Interviewer: How does a minibinder cover a patch of hydrophobic side chains while also suiting the mixed charges around it? That is the problem at this site on lactoylglutathione lyase from the Asgard group.

The target sequence is: MHHIGIAVKDIKKSIKHHEKVLGYKLSSEIVFDSIQKCNVAMLHHPDDNKVGIELVEPVGEDAPVVNHLKKNIHLYQLAYEVENIEEVLSKARQNGSIIISKPEPSVLFNQKKIAFIFTPDRYIIEFVEK

The starting binder is: MSENDKYRLTIYDEDGEFLASLGLIEEEALETVEILESQNPKEAFEFRDGDDTTYIFIFDADDDGEEKIVVIERIR

Folding the sequences together gives this model.
């Protein structure tokens, strides 16, 4: 598993809560994602730094994640690291997932290819290719 | 790169309730339309409003699932 995406209303307050209560450490700067129209921050725990918490705060009413917040869907995505993203997408399609993006390099993940699917269990998975 | 050509993909259940959303740039939106068409949707629609086009796909669920409605639209 690469990270868990959490939609929040106030990213700075959420960072402090995760640091103070759960022992997480901020492991990125807070950056603006102009495509998703949101502020993003990554947190990792010192005792288990393999899986991150990605906090996502909408900026403006047009941000896609605004609707997630309106519906109280805060734990809105899981992300997995994969060896071969094309193979995983093909398998996902064959097993009832809808492919909702083409594999594209991600600025947030050092140009590694990412893609998104919508599962039969009604949530988004992000794949990050090694 | 066109910062004003942003799109939003939104997924609804058959009752019109919001399930998920994802932001896209225009190139990704057009590629996603092509990918969605290739996945054998039950129905596909286009609606034009001036220069803006909205794409709608309806997918059947597997045997006992619900239909999903995928909407791709420009954000201004």
């Amino acid at each position: 598993m690469h990270h868990i995406g959490i939609a929040v209303k106030d990213i700075k307050k959420s960072i402090k809560h995760h640091e103070k209560v759960l022992g997480y450490k901020l492991s990125s700067e807070i950056v603006f994602d102009s495509i998703q129209k949101c502020n993003v921050a990554m947190l990792h725990h010192p005792d288990d730094n393999k899986v991150g918490i990605e906090l996502v705060e909408p900026v403006g009413e047009d941000a896609p994640v605004v609707n997630h917040l309106k519906k109280n869907i805060h734990l809105y995505q899981l992300a997995y690291e994969v060896e071969n993203i094309e193979e995983v997408l093909s398998k996902a399609r064959q097993n009832g997932s809808i492919i909702i993006s083409k594999p594209e390099p991600s600025v947030l993940f050092n140009q590694k290819k990412i893609a998104f699917i919508f599962t039969p269990d009604r949530y988004i998975i992000e794949f990050v290719e090694k | 790169m066109s910062e004003n050509d942003k799109y939003r993909l939104t997924i609804y259940d058959e009752d019109g309730e919001f399930l998920a959303s994802l932001g896209l740039i225009e190139e990704e939106a057009l590629e996603t339309v092509e990918i969605l068409e290739s996945q054998n949707p039950k129905e596909a629609f286009e609606f034009r409003d001036g220069d803006d086009t909205t794409y709608i796909f309806i997918f059947d669920a597997d045997d006992d699932g619900e239909e999903k409605i995928v909407v791709i639209e420009r954000i201004r």

Designer: The structures and binding effects are all predictions and may be mistaken. Each mutant is built on the running best and compared with it.

Interviewer: The first mutant swaps four binder residues: R8N, S21V, L36F and S38Q.

Designer: Strand residues R8 and S21 rest against target P64, and the S21 backbone hydrogen-bonds to target H68. In the helix, L36 grazes target I98 and I99, while S38 has no lasting contact. Predicted affinity falls. No reliable binding arrangement emerges, so contacts cannot identify the cause.

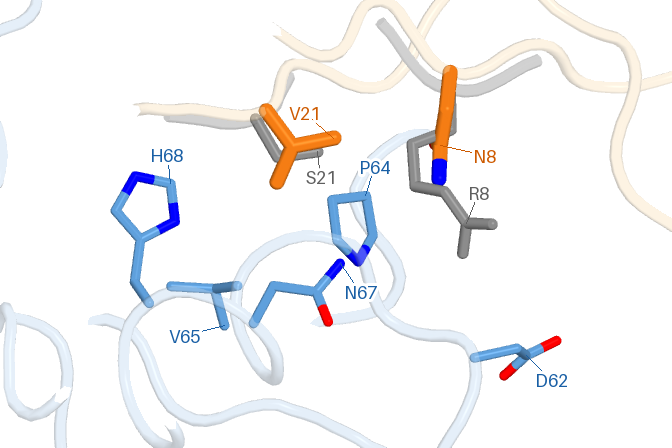
S21V and R8N near target P64, N67 and H68, with old side chains gray, new ones orange and target residues blue. Here and below, any dashes link polar atoms that lie close in one sampled model; the text goes by what most predictions agree on, which may be fewer bonds.

Interviewer: What about D13N, F18I, G23K and L36M?

Designer: Loop residue F18 lies against target N67, H68 and K71, and the G23 backbone bonds to target Q36. D13 brushes target R122, and L36 is similarly peripheral. The calculation disfavors this mutant and cannot place it reliably. Losing the ring or crowding the glycine site might be responsible.

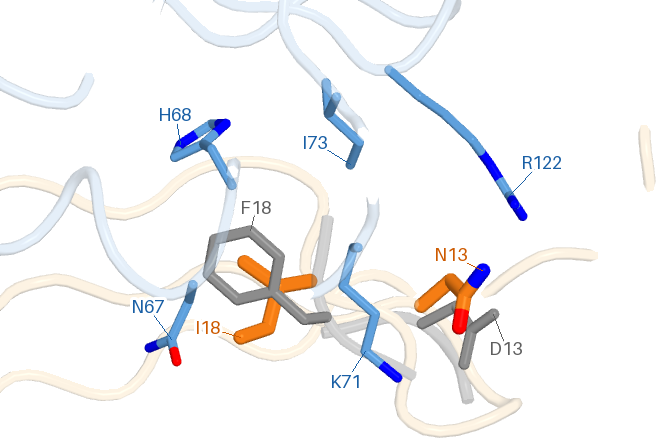
F18I and D13N overlaid on the earlier pose, near target H68, K71 and R122.

Interviewer: And F18T alone?

Designer: Removing that same ring from target N67, H68 and K71 is expected to reduce affinity. The placement is again uncertain. Both mutants lacking F18 suffer, suggesting that smaller branched side chains cannot replace its broad surface.

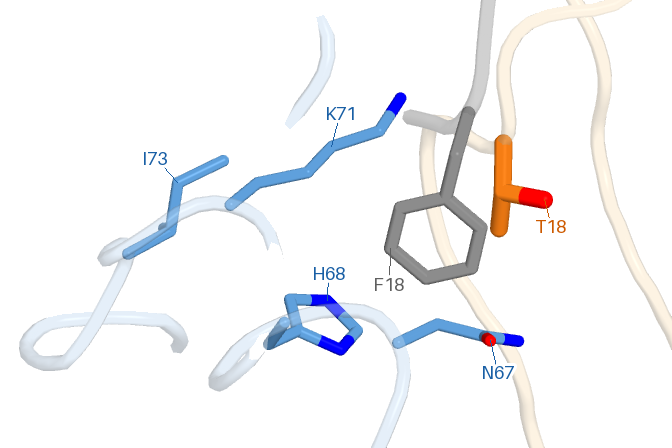
F18T beside target N67, H68, K71 and I73.

Interviewer: What does K68N do?

Designer: K68, on the fifth strand, touches target F118 and sits near the positive target R122. Predicted affinity rises sharply, making this the running best. N68 contacts target I98 and F118 and hydrogen-bonds to R122, which also gains binder E14 and the E67 backbone as partners while losing E66. Replacing repulsion with a hydrogen bond probably explains the gain.

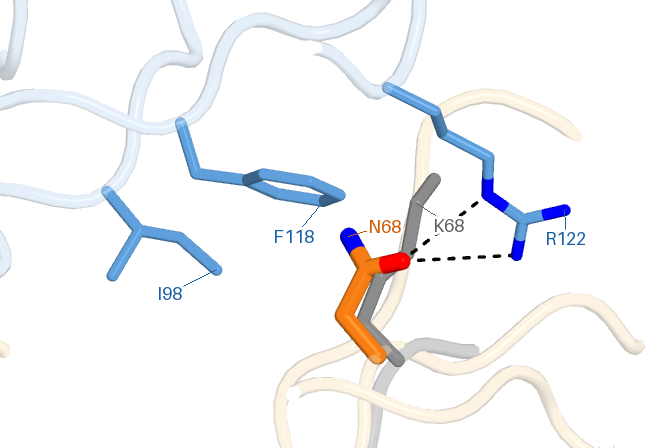
K68N beside target I98, F118 and R122.

Interviewer: Next come I35L and D62R in the binder.

Designer: Helix residue I35 lies against target I99 and K102, and loop residue D62 skims target P120. The pair is expected to enhance affinity and is kept. L35 meets target I99 and S101, while R62 rests on P120 and forms a salt bridge with target D121. That bridge is a plausible cause, though neither swap is isolated.

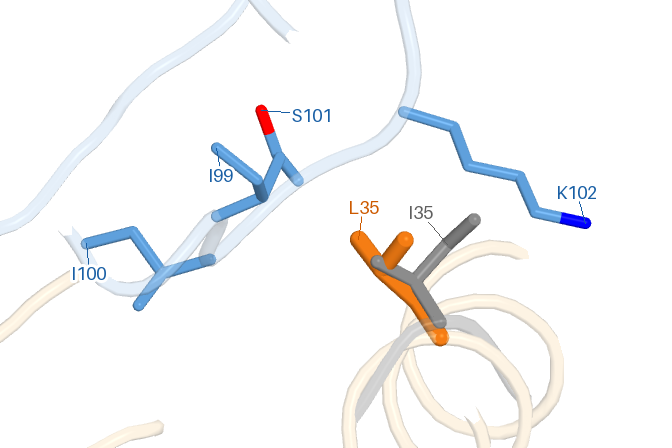
Binder I35L near target I99, S101 and K102.

Interviewer: How about E31D, R62M and E67V?

Designer: Helix residue E31 touches target K102 near target E104, R62 pairs with target D121, and the E67 backbone bonds to target R122. This is expected to be a much weaker binder. D31 and V67 preserve their contacts, but M62 disengages, pointing tentatively to the lost arginine.

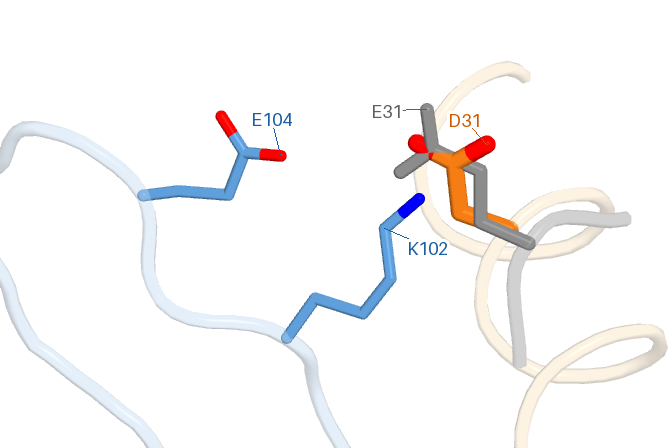
E31D beside target K102 and E104.

Interviewer: Suppose the only swap is E31L.

Designer: Replacing the acid beside target K102 with leucine is predicted to be very harmful. There is no dependable pose to inspect, but a greasy side chain may be poorly suited to these charged surroundings.

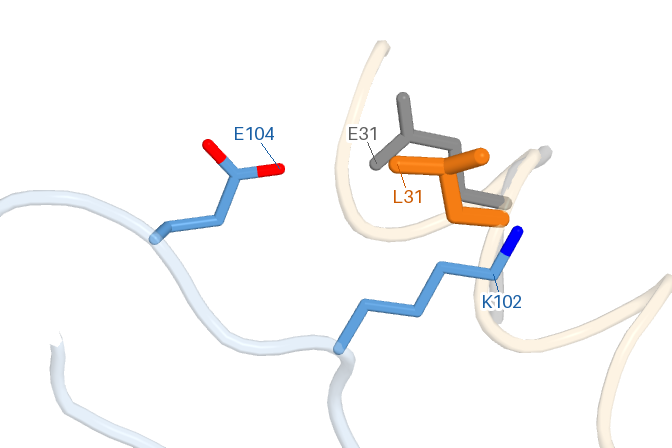
E31L overlaid on the earlier pose, near target K102 and E104.

Interviewer: What happens with L35V, Q39F and R62K?

Designer: L35 touches target I99 and S101, helix residue Q39 hydrogen-bonds to target R93 and the I99 backbone, and R62 bridges to target D121. Predicted affinity falls steeply. The binder sits differently, with F39 against target P64, I100, F116 and I124. Losing polar anchors may let the ring settle elsewhere.

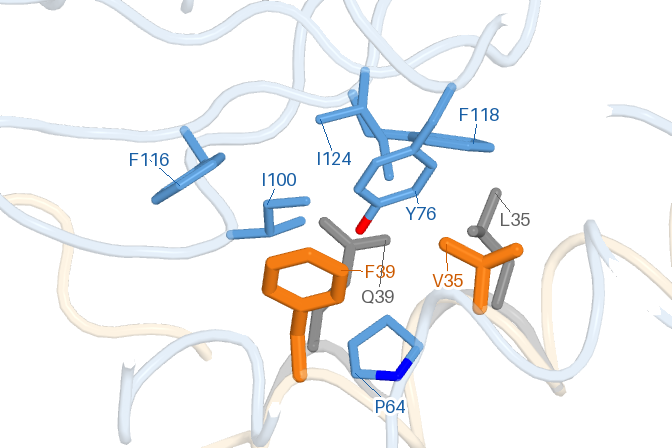
Q39F and L35V near target I100, F116 and F118, with the old binder overlaid on the new pose.

Interviewer: And K6R, R8E, I25S and E28Q?

Designer: On the first strand, K6 grazes target S34 and K37, and R8 grazes target D62. I25 rests on target I35, while E28 only brushes that residue and target E104. The calculation favors this set, which becomes the running best. R6 bonds to target D62 and the target I35 backbone, E8 to target N67, and Q28 to E104. These polar links probably outweigh the reduced packing at S25, though no swap can take sole credit.

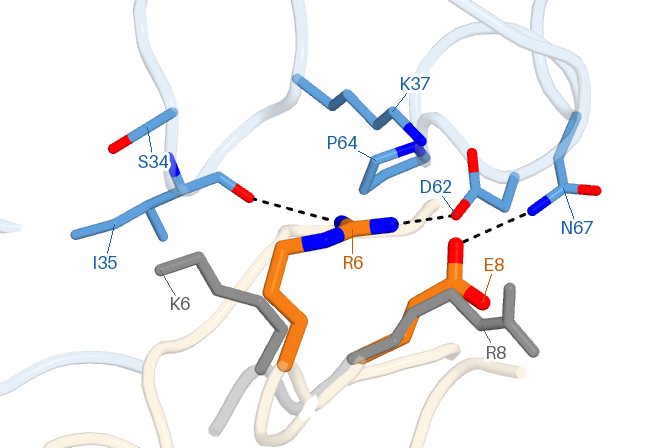
K6R and R8E near target I35, K37, D62, P64 and N67.

Interviewer: Does E27K matter?

Designer: E27, in the helix, has no stable partner on the target. Predicted affinity is about unchanged, and the swap is dropped. K27 forms a salt bridge with target E104 as binder Q28 loses its bond there, apparently an even trade.

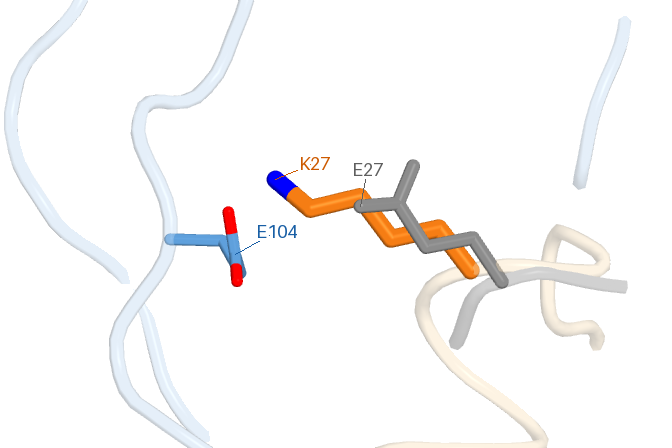
E27K beside target E104.

Interviewer: What of E46I?

Designer: E46 sits on the third strand, off the interface. The swap is predicted to be harmless but is not kept. I46 also makes no lasting contact, which likely explains the result.

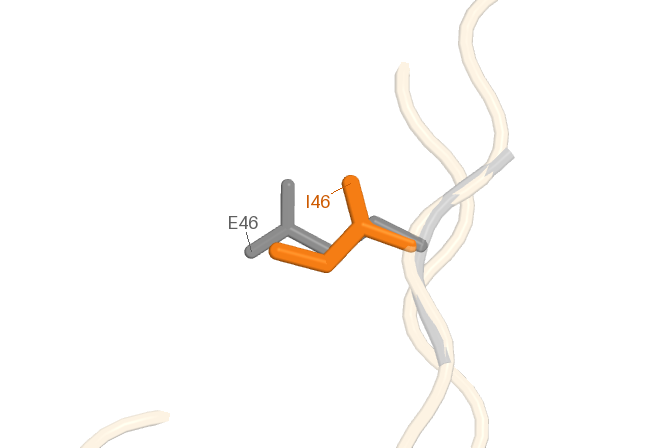
E46I, with no target residue close enough to draw.

Interviewer: How do S21D and L35K fare?

Designer: S21 now bonds to the backbone of target P64, and L35 touches target I99 and S101. The pair is expected to reduce affinity. D21 gains hydrogen bonds to target N67 and H68, while K35 retains only I99. Partly burying two charges may cost more than the new bonds return.

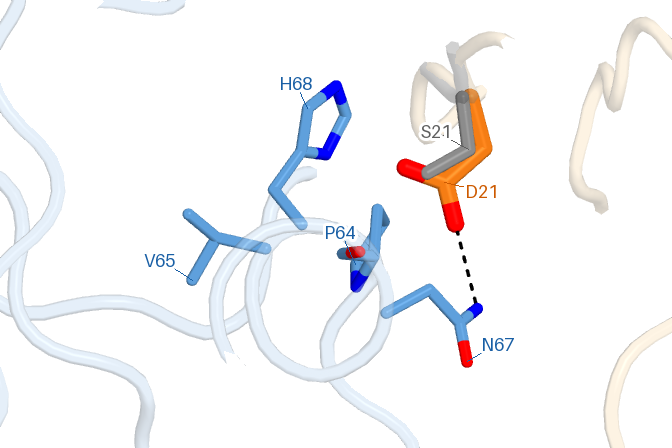
S21D near target P64, N67 and H68.

Interviewer: What about E31D by itself?

Designer: E31 now just sits near the like charge of target E104. The calculation is indifferent, so the running best stands. D31 touches target K102 but remains near E104. This tolerance suggests that E31D was not the main problem when combined with R62M and E67V.

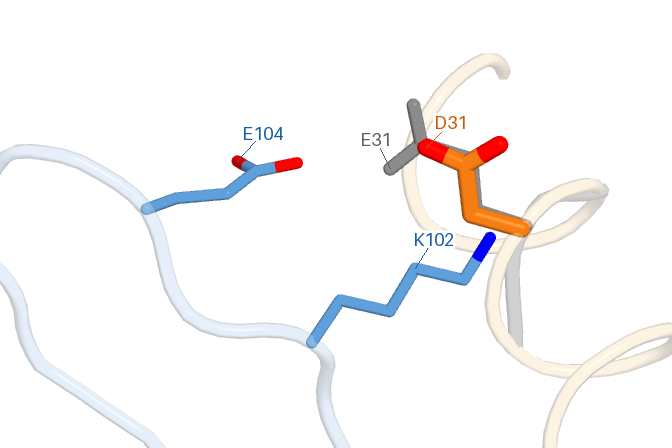
E31D near target K102 and E104.

Interviewer: Consider S21F, Q39M, A61Q and R62N.

Designer: S21 and Q39 bond to the target backbone at P64 and I99, A61 skims target R122, and R62 pairs with target D121. The mutant is strongly disfavored by the calculation. F21 and M39 make contact without those hydrogen bonds, and N62 disengages. A new bond from Q61 to the backbone of target P120 seemingly cannot compensate.

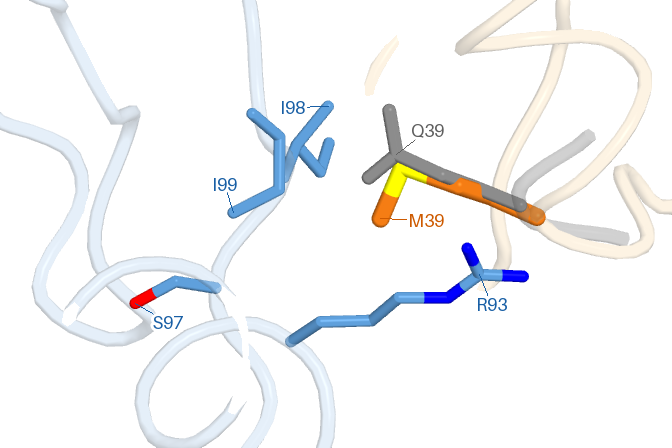
Q39M near target R93, I98 and I99.

Interviewer: And E8R, L35I, R62D and N68F?

Designer: E8 bonds to target N67, L35 touches target I99 and S101, R62 pairs with target D121, and N68 bonds to target R122. Predicted affinity drops greatly. R8 reaches the backbone of target D62, whose salt bridge with binder R6 disappears. Binder D62 has no stable contact, and F68 packs without a hydrogen bond. The combined polar losses are the likely cause.

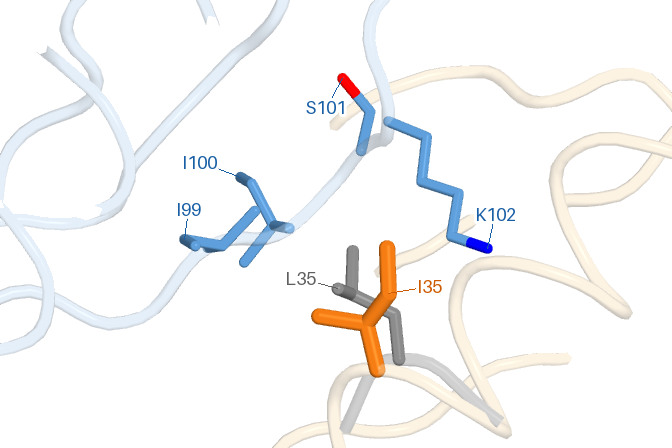
Binder L35I near target I99, S101 and K102.

Interviewer: What do E8L and E66D bring?

Designer: E8 touches target P64 and bonds to target N67, while loop residue E66 bridges to target R122. Predicted affinity holds roughly level, and neither swap is kept. L8 retains only P64, and D66 scarcely reaches R122. Both bonds therefore look dispensable, the latter perhaps because R122 has other partners.

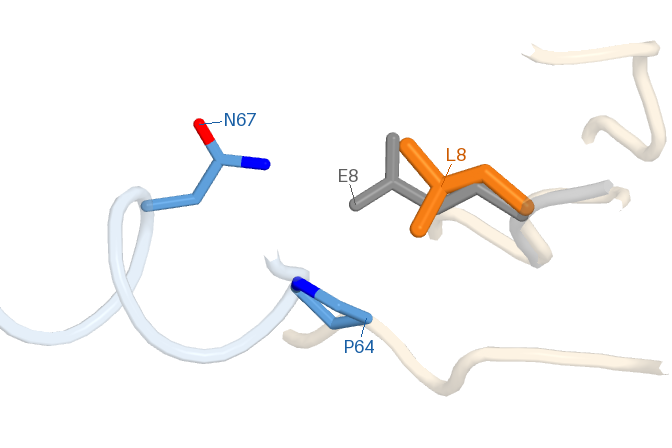
E8L beside target P64 and N67.

Interviewer: How about L24K, E31D and L35I?

Designer: Strand residue L24 grazes target I35, E31 is near target E104, and L35 touches target I99 and S101. Together the swaps are predicted to be helpful and are carried forward. K24 bonds to the backbone of target I100, binder D31 and I35 both touch target K102, and binder T32 regains I100. Since E31D alone is neutral, the new hydrogen bond or a better seated helix may be responsible.

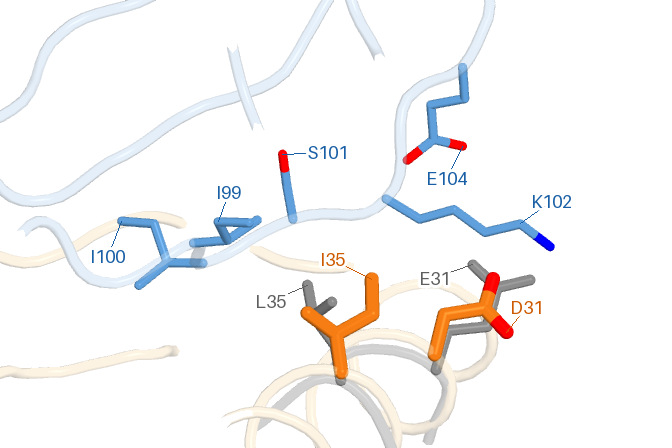
L35I and E31D near target I99, I100, K102 and E104.

Interviewer: Which design is best overall?

Designer: That last mutant, which is expected to be a much stronger binder than the start. It carries K6R, R8E, L24K, I25S, E28Q, E31D, D62R and K68N, with position 35 back to isoleucine.

Its sequence is: MSENDRYELTIYDEDGEFLASLGKSEEQALDTVEILESQNPKEAFEFRDGDDTTYIFIFDARDDGEENIVVIERIR

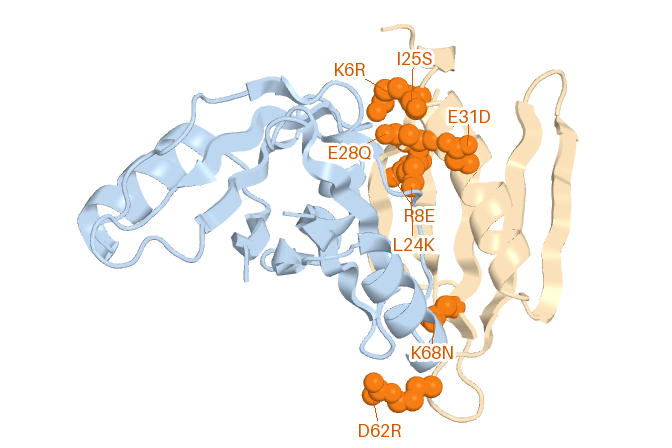
The final complex, with the target pale blue, the binder pale orange and side chains that differ from the start as orange spheres.

Interviewer: So what does this target want from a binder?

Designer: The predictions favor a hydrophobic center ringed by matched polar groups. Binder L9, I11, L19, A20 and L22 cover target I100, F116, F118 and I124, though no swap probes them. Single swaps support an aromatic ring at binder position 18, an acid at 31 and a neutral amide at 68. Combined swaps suggest arginines at 6 and 62 facing target acids, glutamine at 39 and lysine at 24 bonding to the target backbone, and isoleucine or leucine at 35. The predictions argue against lysine at 68 beside target R122, a small residue at 18, leucine at 31, and giving up the polar anchors at 39 and 62.